Side-chain requirements of a minibinder against a plasmid stabilization protein

The site considered here, on a plasmid stabilization protein from Alphaproteobacteria, poses a problem of mixed chemistry. Aliphatic side chains from a strand and its neighbouring helices lie among arginines, a lysine and an aspartate. A binder has to cover the nonpolar surface while leaving these charged groups either solvated or suitably paired.

Target sequence: MPHALIVSRPAADDIASAARWLRQPGSGQTASQRLKLIRRAITDLQFSPLMWPIGDHPGVRERPVRGYRILYTFAPSNTGSWGTVTVLRVFGPGQDRSDL

Starting design, an 82-residue minibinder: DKEIVELNKLVVLGENFKEALKKAKEFKKDHPDASKYKETLENLIMLAEAFKGEVEDEDQKKAAEEFIELAKGIVKEIDASN

Folding the sequences together gives this model.
Amino acid sequence: MPHALIVSRPAADDIASAARWLRQPGSGQTASQRLKLIRRAITDLQFSPLMWPIGDHPGVRERPVRGYRILYTFAPSNTGSWGTVTVLRVFGPGQDRSDL
Amino acid sequence: DKEIVELNKLVVLGENFKEALKKAKEFKKDHPDASKYKETLENLIMLAEAFKGEVEDEDQKKAAEEFIELAKGIVKEIDASN
Repeated sequence: MPHALIVSRPAADDIASAARWLRQPGSGQTASQRLKLIRRAITDLQFSPLMWPIGDHPGVRERPVRGYRILYTFAPSNTGSWGTVTVLRVFGPGQDRSDL
Repeated sequence: DKEIVELNKLVVLGENFKEALKKAKEFKKDHPDASKYKETLENLIMLAEAFKGEVEDEDQKKAAEEFIELAKGIVKEIDASN
């Protein structure tokens, strides 16, 4: 049962930056596939937001994808309907995770 | 609502804005009052604006721009109704 999906501006900027980084010469076919997998992992959170554990920040879950980390929250609805997934950040390899 | 979920998927995947535009037209037709989706539509607009610069195919880039204008139009109609 799909939940609402909100991608924050910082997360959208992270995804756009990942796309630019992965387009650099020498990135090859694995870079294009990695971006596809990251975006797909984000959409999949609409169906299974509780599958990944809370990380370093209270209430913030982390899903790893090919060296990237998707940081998100899930807020269930009090009305018994669907909740809301909010993607906060998409951090790349070696990126400083303190910047929530 | 399956239509809004499909729109979220298409825009986040960012690979087929022609299909996203097609689905947005169907969404508008099927939702003459889309008030409860205003925040979601604003999010989709923001995402499409962020991603259109990475689109290489000119037909897909044009579709992304048309999607943005269509979604903005829906939001304006919601605001005008309040």

The binder meets the site mainly through its first and third helices. Each mutant is made from, and compared with, the best design so far, called the parent. All structures and outcomes are computed, so they express a model's prediction of binding and not a measurement.

1. V12F is predicted to be strongly deleterious. In the binder's first helix, Val12 rests against target Arg39, Ile42 and Thr43. Phenylalanine keeps these contacts and also reaches target Val7 and Ile15, so the contacts alone do not explain the result. The ring may be too bulky to let the surrounding surfaces settle together.

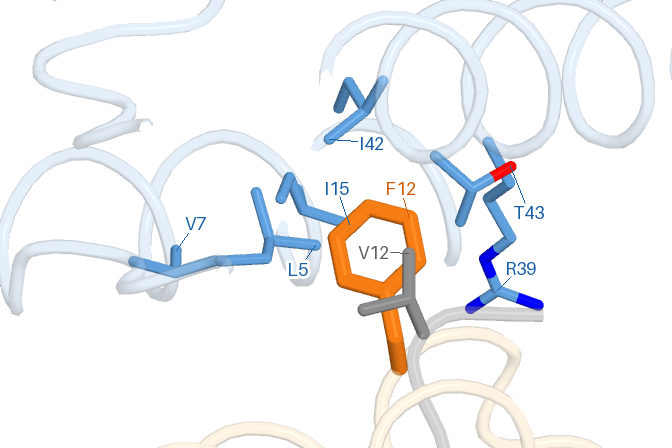
V12F, with the old side chain in gray, the new one in orange and target residues, including Val7, Ile15, Arg39, Ile42 and Thr43, in blue. Throughout, dashed lines are the polar contacts of just the one model drawn; the description keeps to bonds found in a majority of the models.

2. With G14Q, the modelled interface deteriorates sharply. Gly14, in the loop after the binder's first helix, only grazes target Arg39, yet the mutant cannot be placed reliably on the target. Glycine allows backbone angles that other residues disfavor, and the loop may need this freedom or lack room for a side chain.

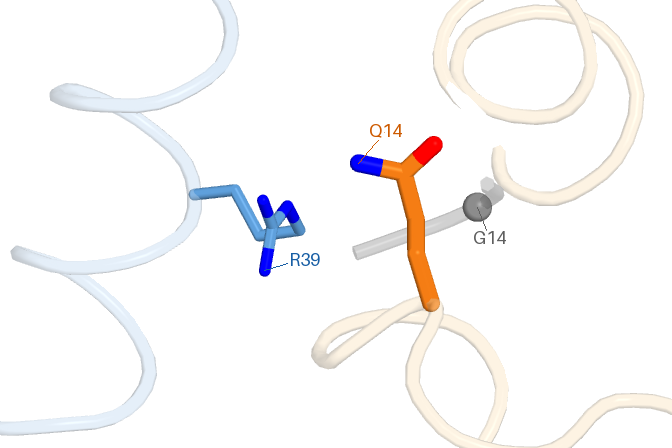
G14Q beside target Arg39.

3. The M46A mutant is a poorer predicted binder. Met46, in the binder's third helix, lies against target Arg9 and Ala12, whereas alanine scarcely reaches Arg9. Binder Val12 also loses its contact with target Arg39. Methionine's long, flexible side chain probably covers surface that a methyl group leaves bare.

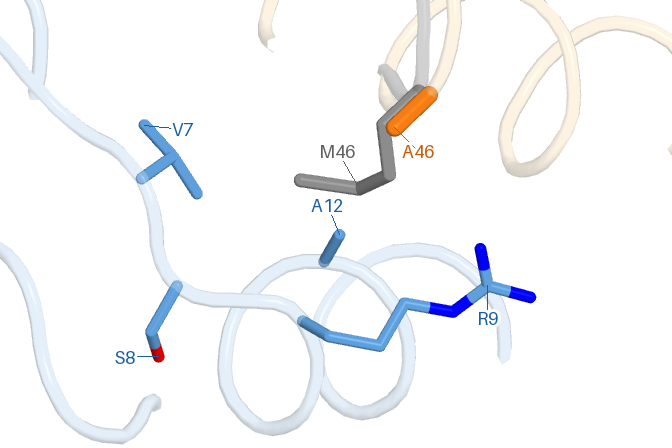
M46A with target Val7, Ser8, Arg9 and Ala12.

4. V5H+N8H+V12Y comes out far behind in the prediction. Along the parent's first helix, Val5 meets target Pro2, Asn8 meets target Leu5, and Val12 meets target Arg39, Ile42 and Thr43. The mutant has no dependable bound arrangement. Three new rings could overcrowd this face, although their separate effects cannot be distinguished.

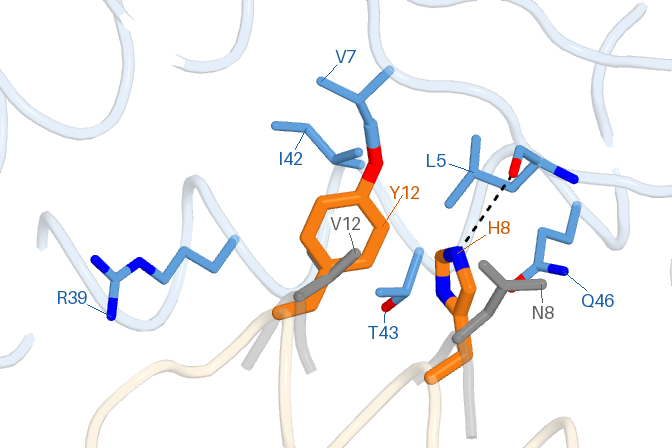
V12Y and N8H near target Leu5, Val7, Arg39, Ile42, Thr43 and Gln46.

5. L13K+F51A+E56F is predicted to be damaging. Binder Leu13 contacts target Arg39 and Arg40 and makes a backbone hydrogen bond to Arg39, while lysine contacts only target Thr43. In the third helix, removing the Phe51 ring gives up target Ile15 and most of the contact with Arg39, which binder Val12 also loses. Binder loop residue Glu56 merely brushes target Arg23, and its replacement finds no lasting partner. Lost packing around target Arg39 is a plausible shared cause.

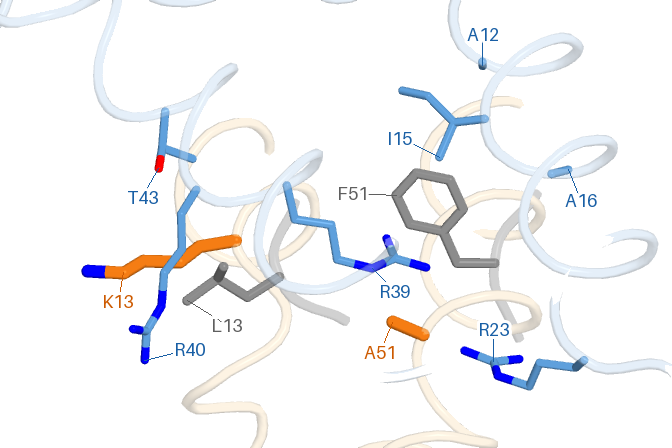
L13K and F51A among target residues including Ile15, Arg39, Arg40 and Thr43.

6. For L13H+M46A+A50E, the predicted effect is severely deleterious. The mutations replace two binder packing residues, Leu13 and Met46, and put a carboxylate where Ala50 lightly touches target Ala12 and Ala16. No reliable complex emerges, so new contacts cannot be assigned. M46A is unfavorable alone, but the further loss cannot be divided between the other two mutations.

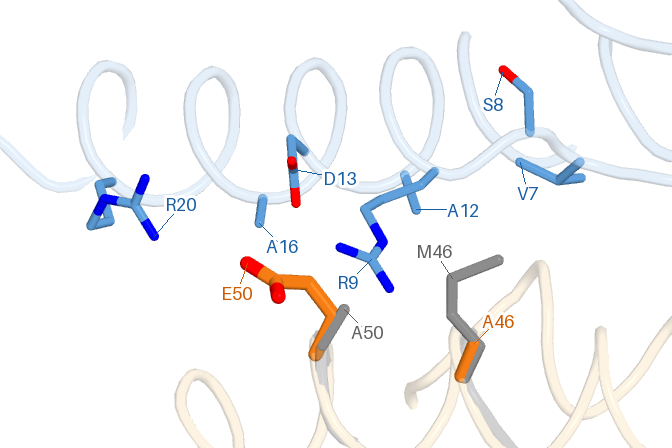
A50E and M46A, with the mutant superimposed on the parent's pose, near target Arg9, Ala12, Asp13 and Ala16.

7. V5I comes out behind the parent in the prediction. Lengthening this first-helix side chain by one carbon exchanges its contact with target Pro2 for one with Ala4, and binder Val12 no longer meets target Arg39. Even a conservative mutation here may alter how the helix is seated.

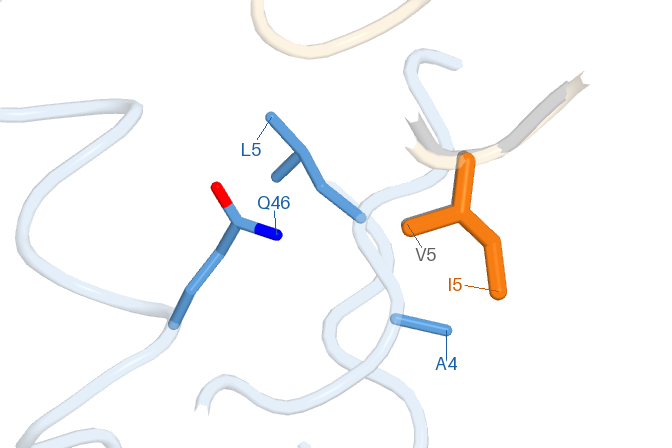
V5I, with the parent superimposed on the new pose, beside target Ala4, Leu5 and Gln46.

8. V12T is predicted to be about neutral, and the parent is retained. Threonine keeps the contacts with target Ile42 and Thr43 but loses the one with Arg39. It shares valine's size and branching at the beta carbon, which suggests that shape matters more here than a wholly nonpolar surface.

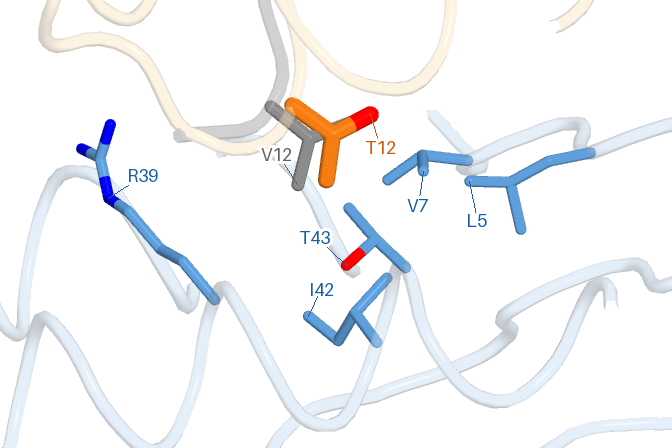
V12T facing target residues including Arg39, Ile42 and Thr43.

9. L13V gives a much poorer predicted binder. At the end of the first helix, valine touches target Thr43 in place of Arg39 and Arg40, and the backbone hydrogen bond to Arg39 disappears. The binder shifts: its Val12 trades target Arg39 for Leu5, and its Glu54 gains a hydrogen bond to target Ser32. Leucine's nonpolar reach seems to suit the arginines' aliphatic stems in a way that neither valine nor lysine reproduces.

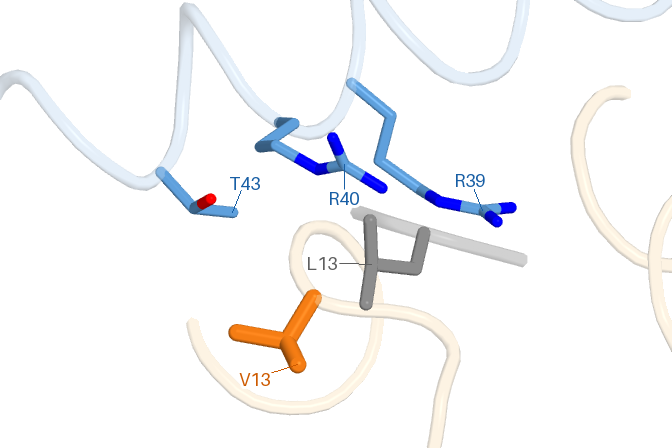
L13V with target Arg39, Arg40 and Thr43.

10. Under D1I+V12L+E15R, the modelled interface deteriorates markedly. Binder position 1 has no stable target contact in either form. Leu12 retains only target Thr43 among valine's partners, and neighbouring Leu13 loses target Arg40. In the binder's loop, Glu15 lies against target Lys36, so arginine brings two positive charges together. Poorer packing and repulsion may both contribute.

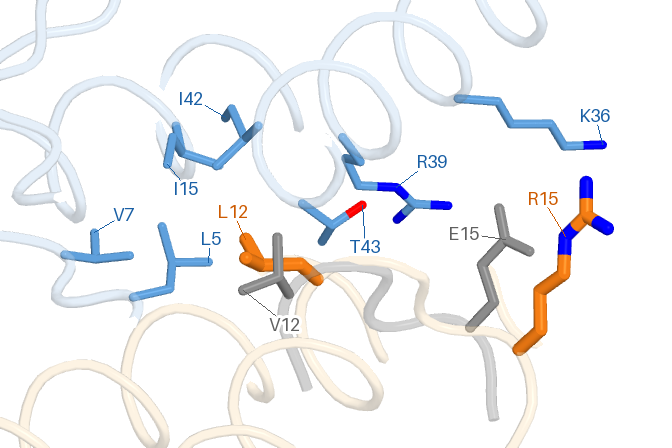
V12L and E15R near target residues including Lys36, Arg39, Ile42 and Thr43.

11. M46P is predicted to be deleterious. Methionine's packing against target Arg9 and Ala12 gives way to glancing contacts with those residues and Ala16. As with alanine, lost reach is a likely reason, and proline may also strain the third helix because it lacks a backbone amide hydrogen.

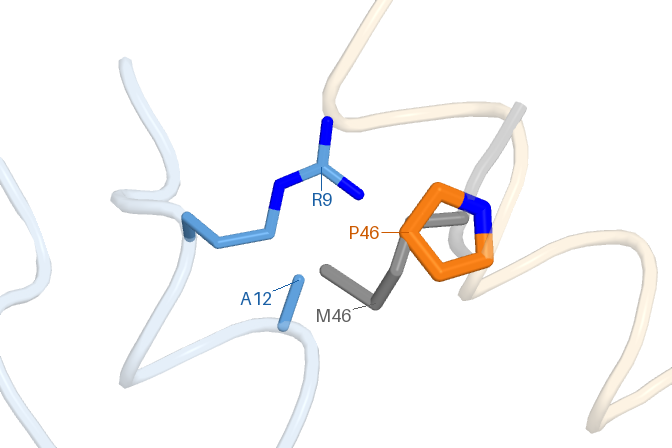
M46P, with the parent superimposed on the new pose, beside target Arg9 and Ala12.

12. D1N+K2F+E3Q comes out far ahead in the prediction and becomes the parent. None of these N-terminal binder positions contacts the target steadily, before or after mutation. The only gain is between binder Phe51 and target Ala12, so the contacts explain little of so large a change. Replacing three charged residues may affect the start of the helix and its seating, but no single mutation can be credited.

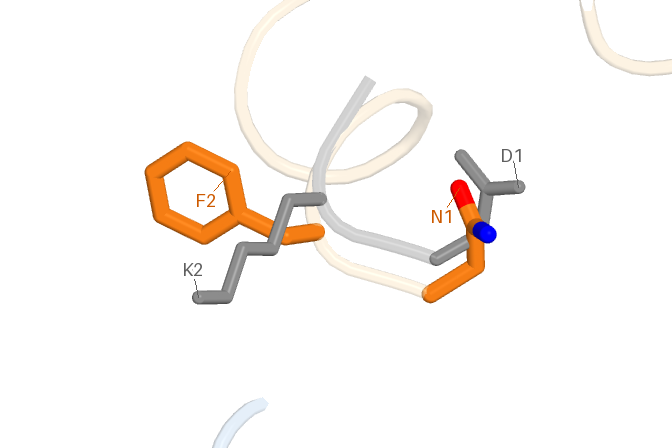
D1N and K2F, with no target residue near enough to be drawn.

13. With A50K, the modelled interface improves, and the mutation is carried forward. Ala50 in the third helix only skims target Ala12. Lysine extends along target Ala12, Asp13 and Ala16 and forms a salt bridge with Asp13. The added packing and charge pairing appear to outweigh the nearby positive charge of target Arg9.

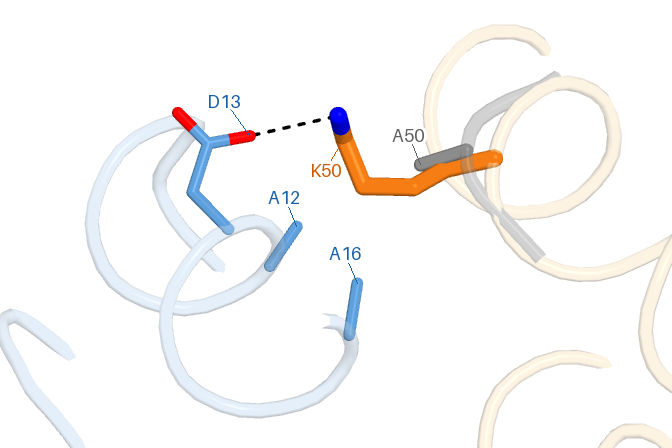
A50K with target Ala12, Asp13 and Ala16.

14. M46K+F51Q+E54D is predicted to be highly damaging. In the current parent's third helix, Met46 contacts target Arg9 and Ala12, Phe51 contacts target Ile15, and Glu54 forms a salt bridge with target Arg39. The mutant's placement is too uncertain to define contacts. A positive charge near Arg9, a polar amide near Ile15 and a shorter acid could each be costly.

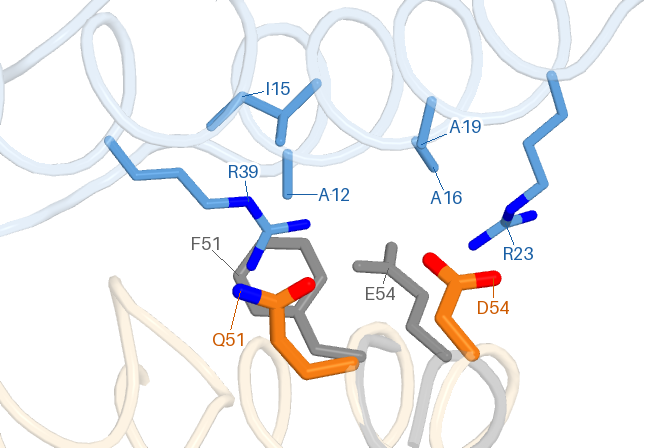
E54D and F51Q, with the mutant superimposed on the parent's pose, near target Ile15, Ala19, Arg23 and Arg39.

15. The V12Q mutant is a far poorer predicted binder. Glutamine preserves the backbone hydrogen bond that Val12 now makes to target Arg39, and still touches Thr43, but loses the packing against Arg39 and Ile42. Binder Glu54 also exchanges its salt bridge with target Arg39 for bridges with Arg20 and Arg23. Since threonine is tolerated, glutamine's length and shape are likelier causes than polarity alone.

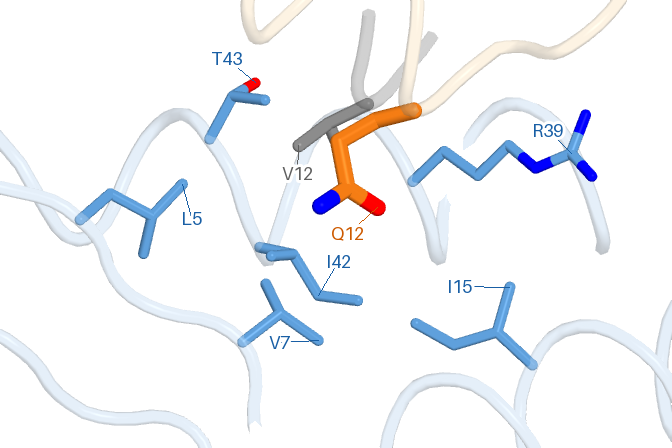
V12Q among target residues including Arg39, Ile42 and Thr43.

16. E15R+E39R+F51Y falls far behind in the prediction. In the parent, binder Glu15 forms a salt bridge with target Lys36, while binder Glu39 and Phe51, both in the third helix, contact target Ile6 and Ile15 respectively. The model finds no convincing position for the mutant. Two charge reversals facing a basic site, and a hydroxyl added near nonpolar surface, are all possible liabilities.

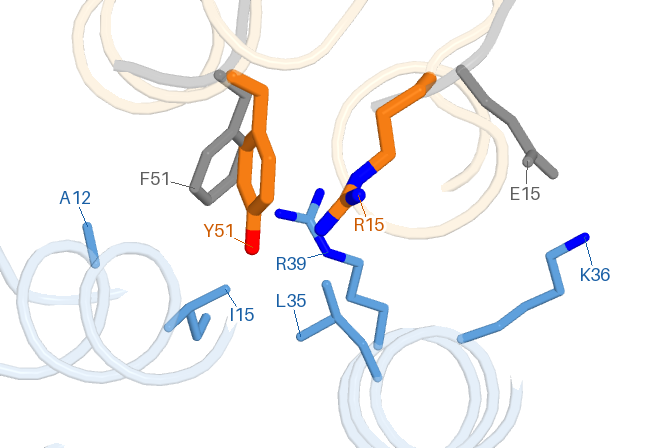
F51Y and E15R, with the mutant superimposed on the parent's pose, near target Ile15, Leu35, Lys36 and Arg39.

17. G14D is predicted to be strongly deleterious. Binder Gly14 again makes only marginal contact with target Arg39, and its replacement leaves the bound arrangement unresolved. Aspartate could in principle pair with that arginine, yet it fares like glutamine, which points to a conformational or steric need for glycine in this loop.

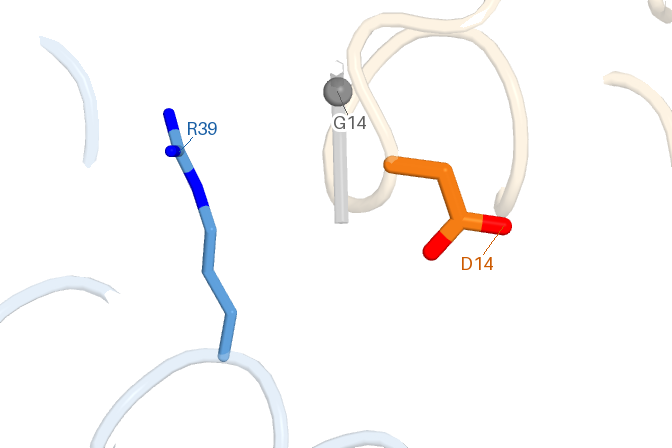
G14D beside target Arg39.

The best design overall is mutant 13, which carries D1N+K2F+E3Q+A50K. It is a far better predicted binder than the starting design, and its interface is modelled with confidence.

Final sequence: NFQIVELNKLVVLGENFKEALKKAKEFKKDHPDASKYKETLENLIMLAEKFKGEVEDEDQKKAAEEFIELAKGIVKEIDASN

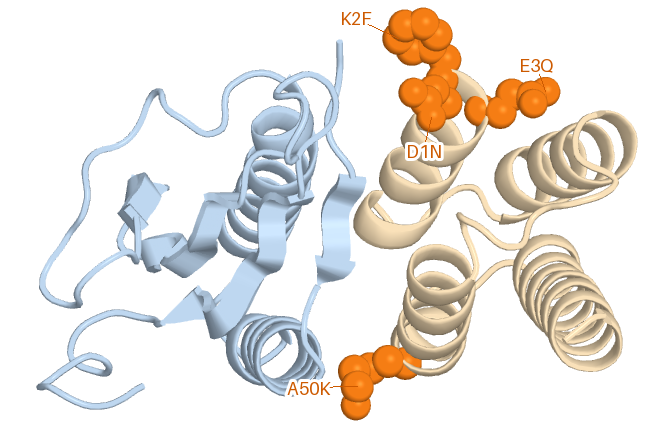
The whole final complex, with the target in pale blue, the binder in pale orange and side chains that differ from the start as orange spheres.

The predictions favor a closely fitted first helix. Binder position 12 calls for a small, beta-branched residue, valine or threonine, against target Ile42 and Thr43. It is best followed by Leu13 against target Arg39, Gly14 in the loop, and Glu15 paired with target Lys36. Nearer the N terminus, binder Val5 meets target Pro2 and Phe47, and binder Asn8 hydrogen-bonds to the backbone of target Leu5. The binder's uncharged Asn1, Phe2 and Gln3 are favored as a group, with Phe2 touching target Pro2 in the final model.

On the third helix, the predictions favor a long nonpolar Met46 over target Arg9 and Ala12, and Lys50 reaching target Asp13. The final model also places binder Phe51 on target Ile15, pairs binder Glu54 with target Arg39, and hydrogen-bonds binder Asn43 to the backbone of target Val7, although no mutant isolates these roles. The predictions argue against larger side chains at binder positions 5 and 12, shorter ones at 13 and 46, and replacement of Gly14. On the weaker evidence of combined mutations, they also disfavor a positive charge facing target Lys36.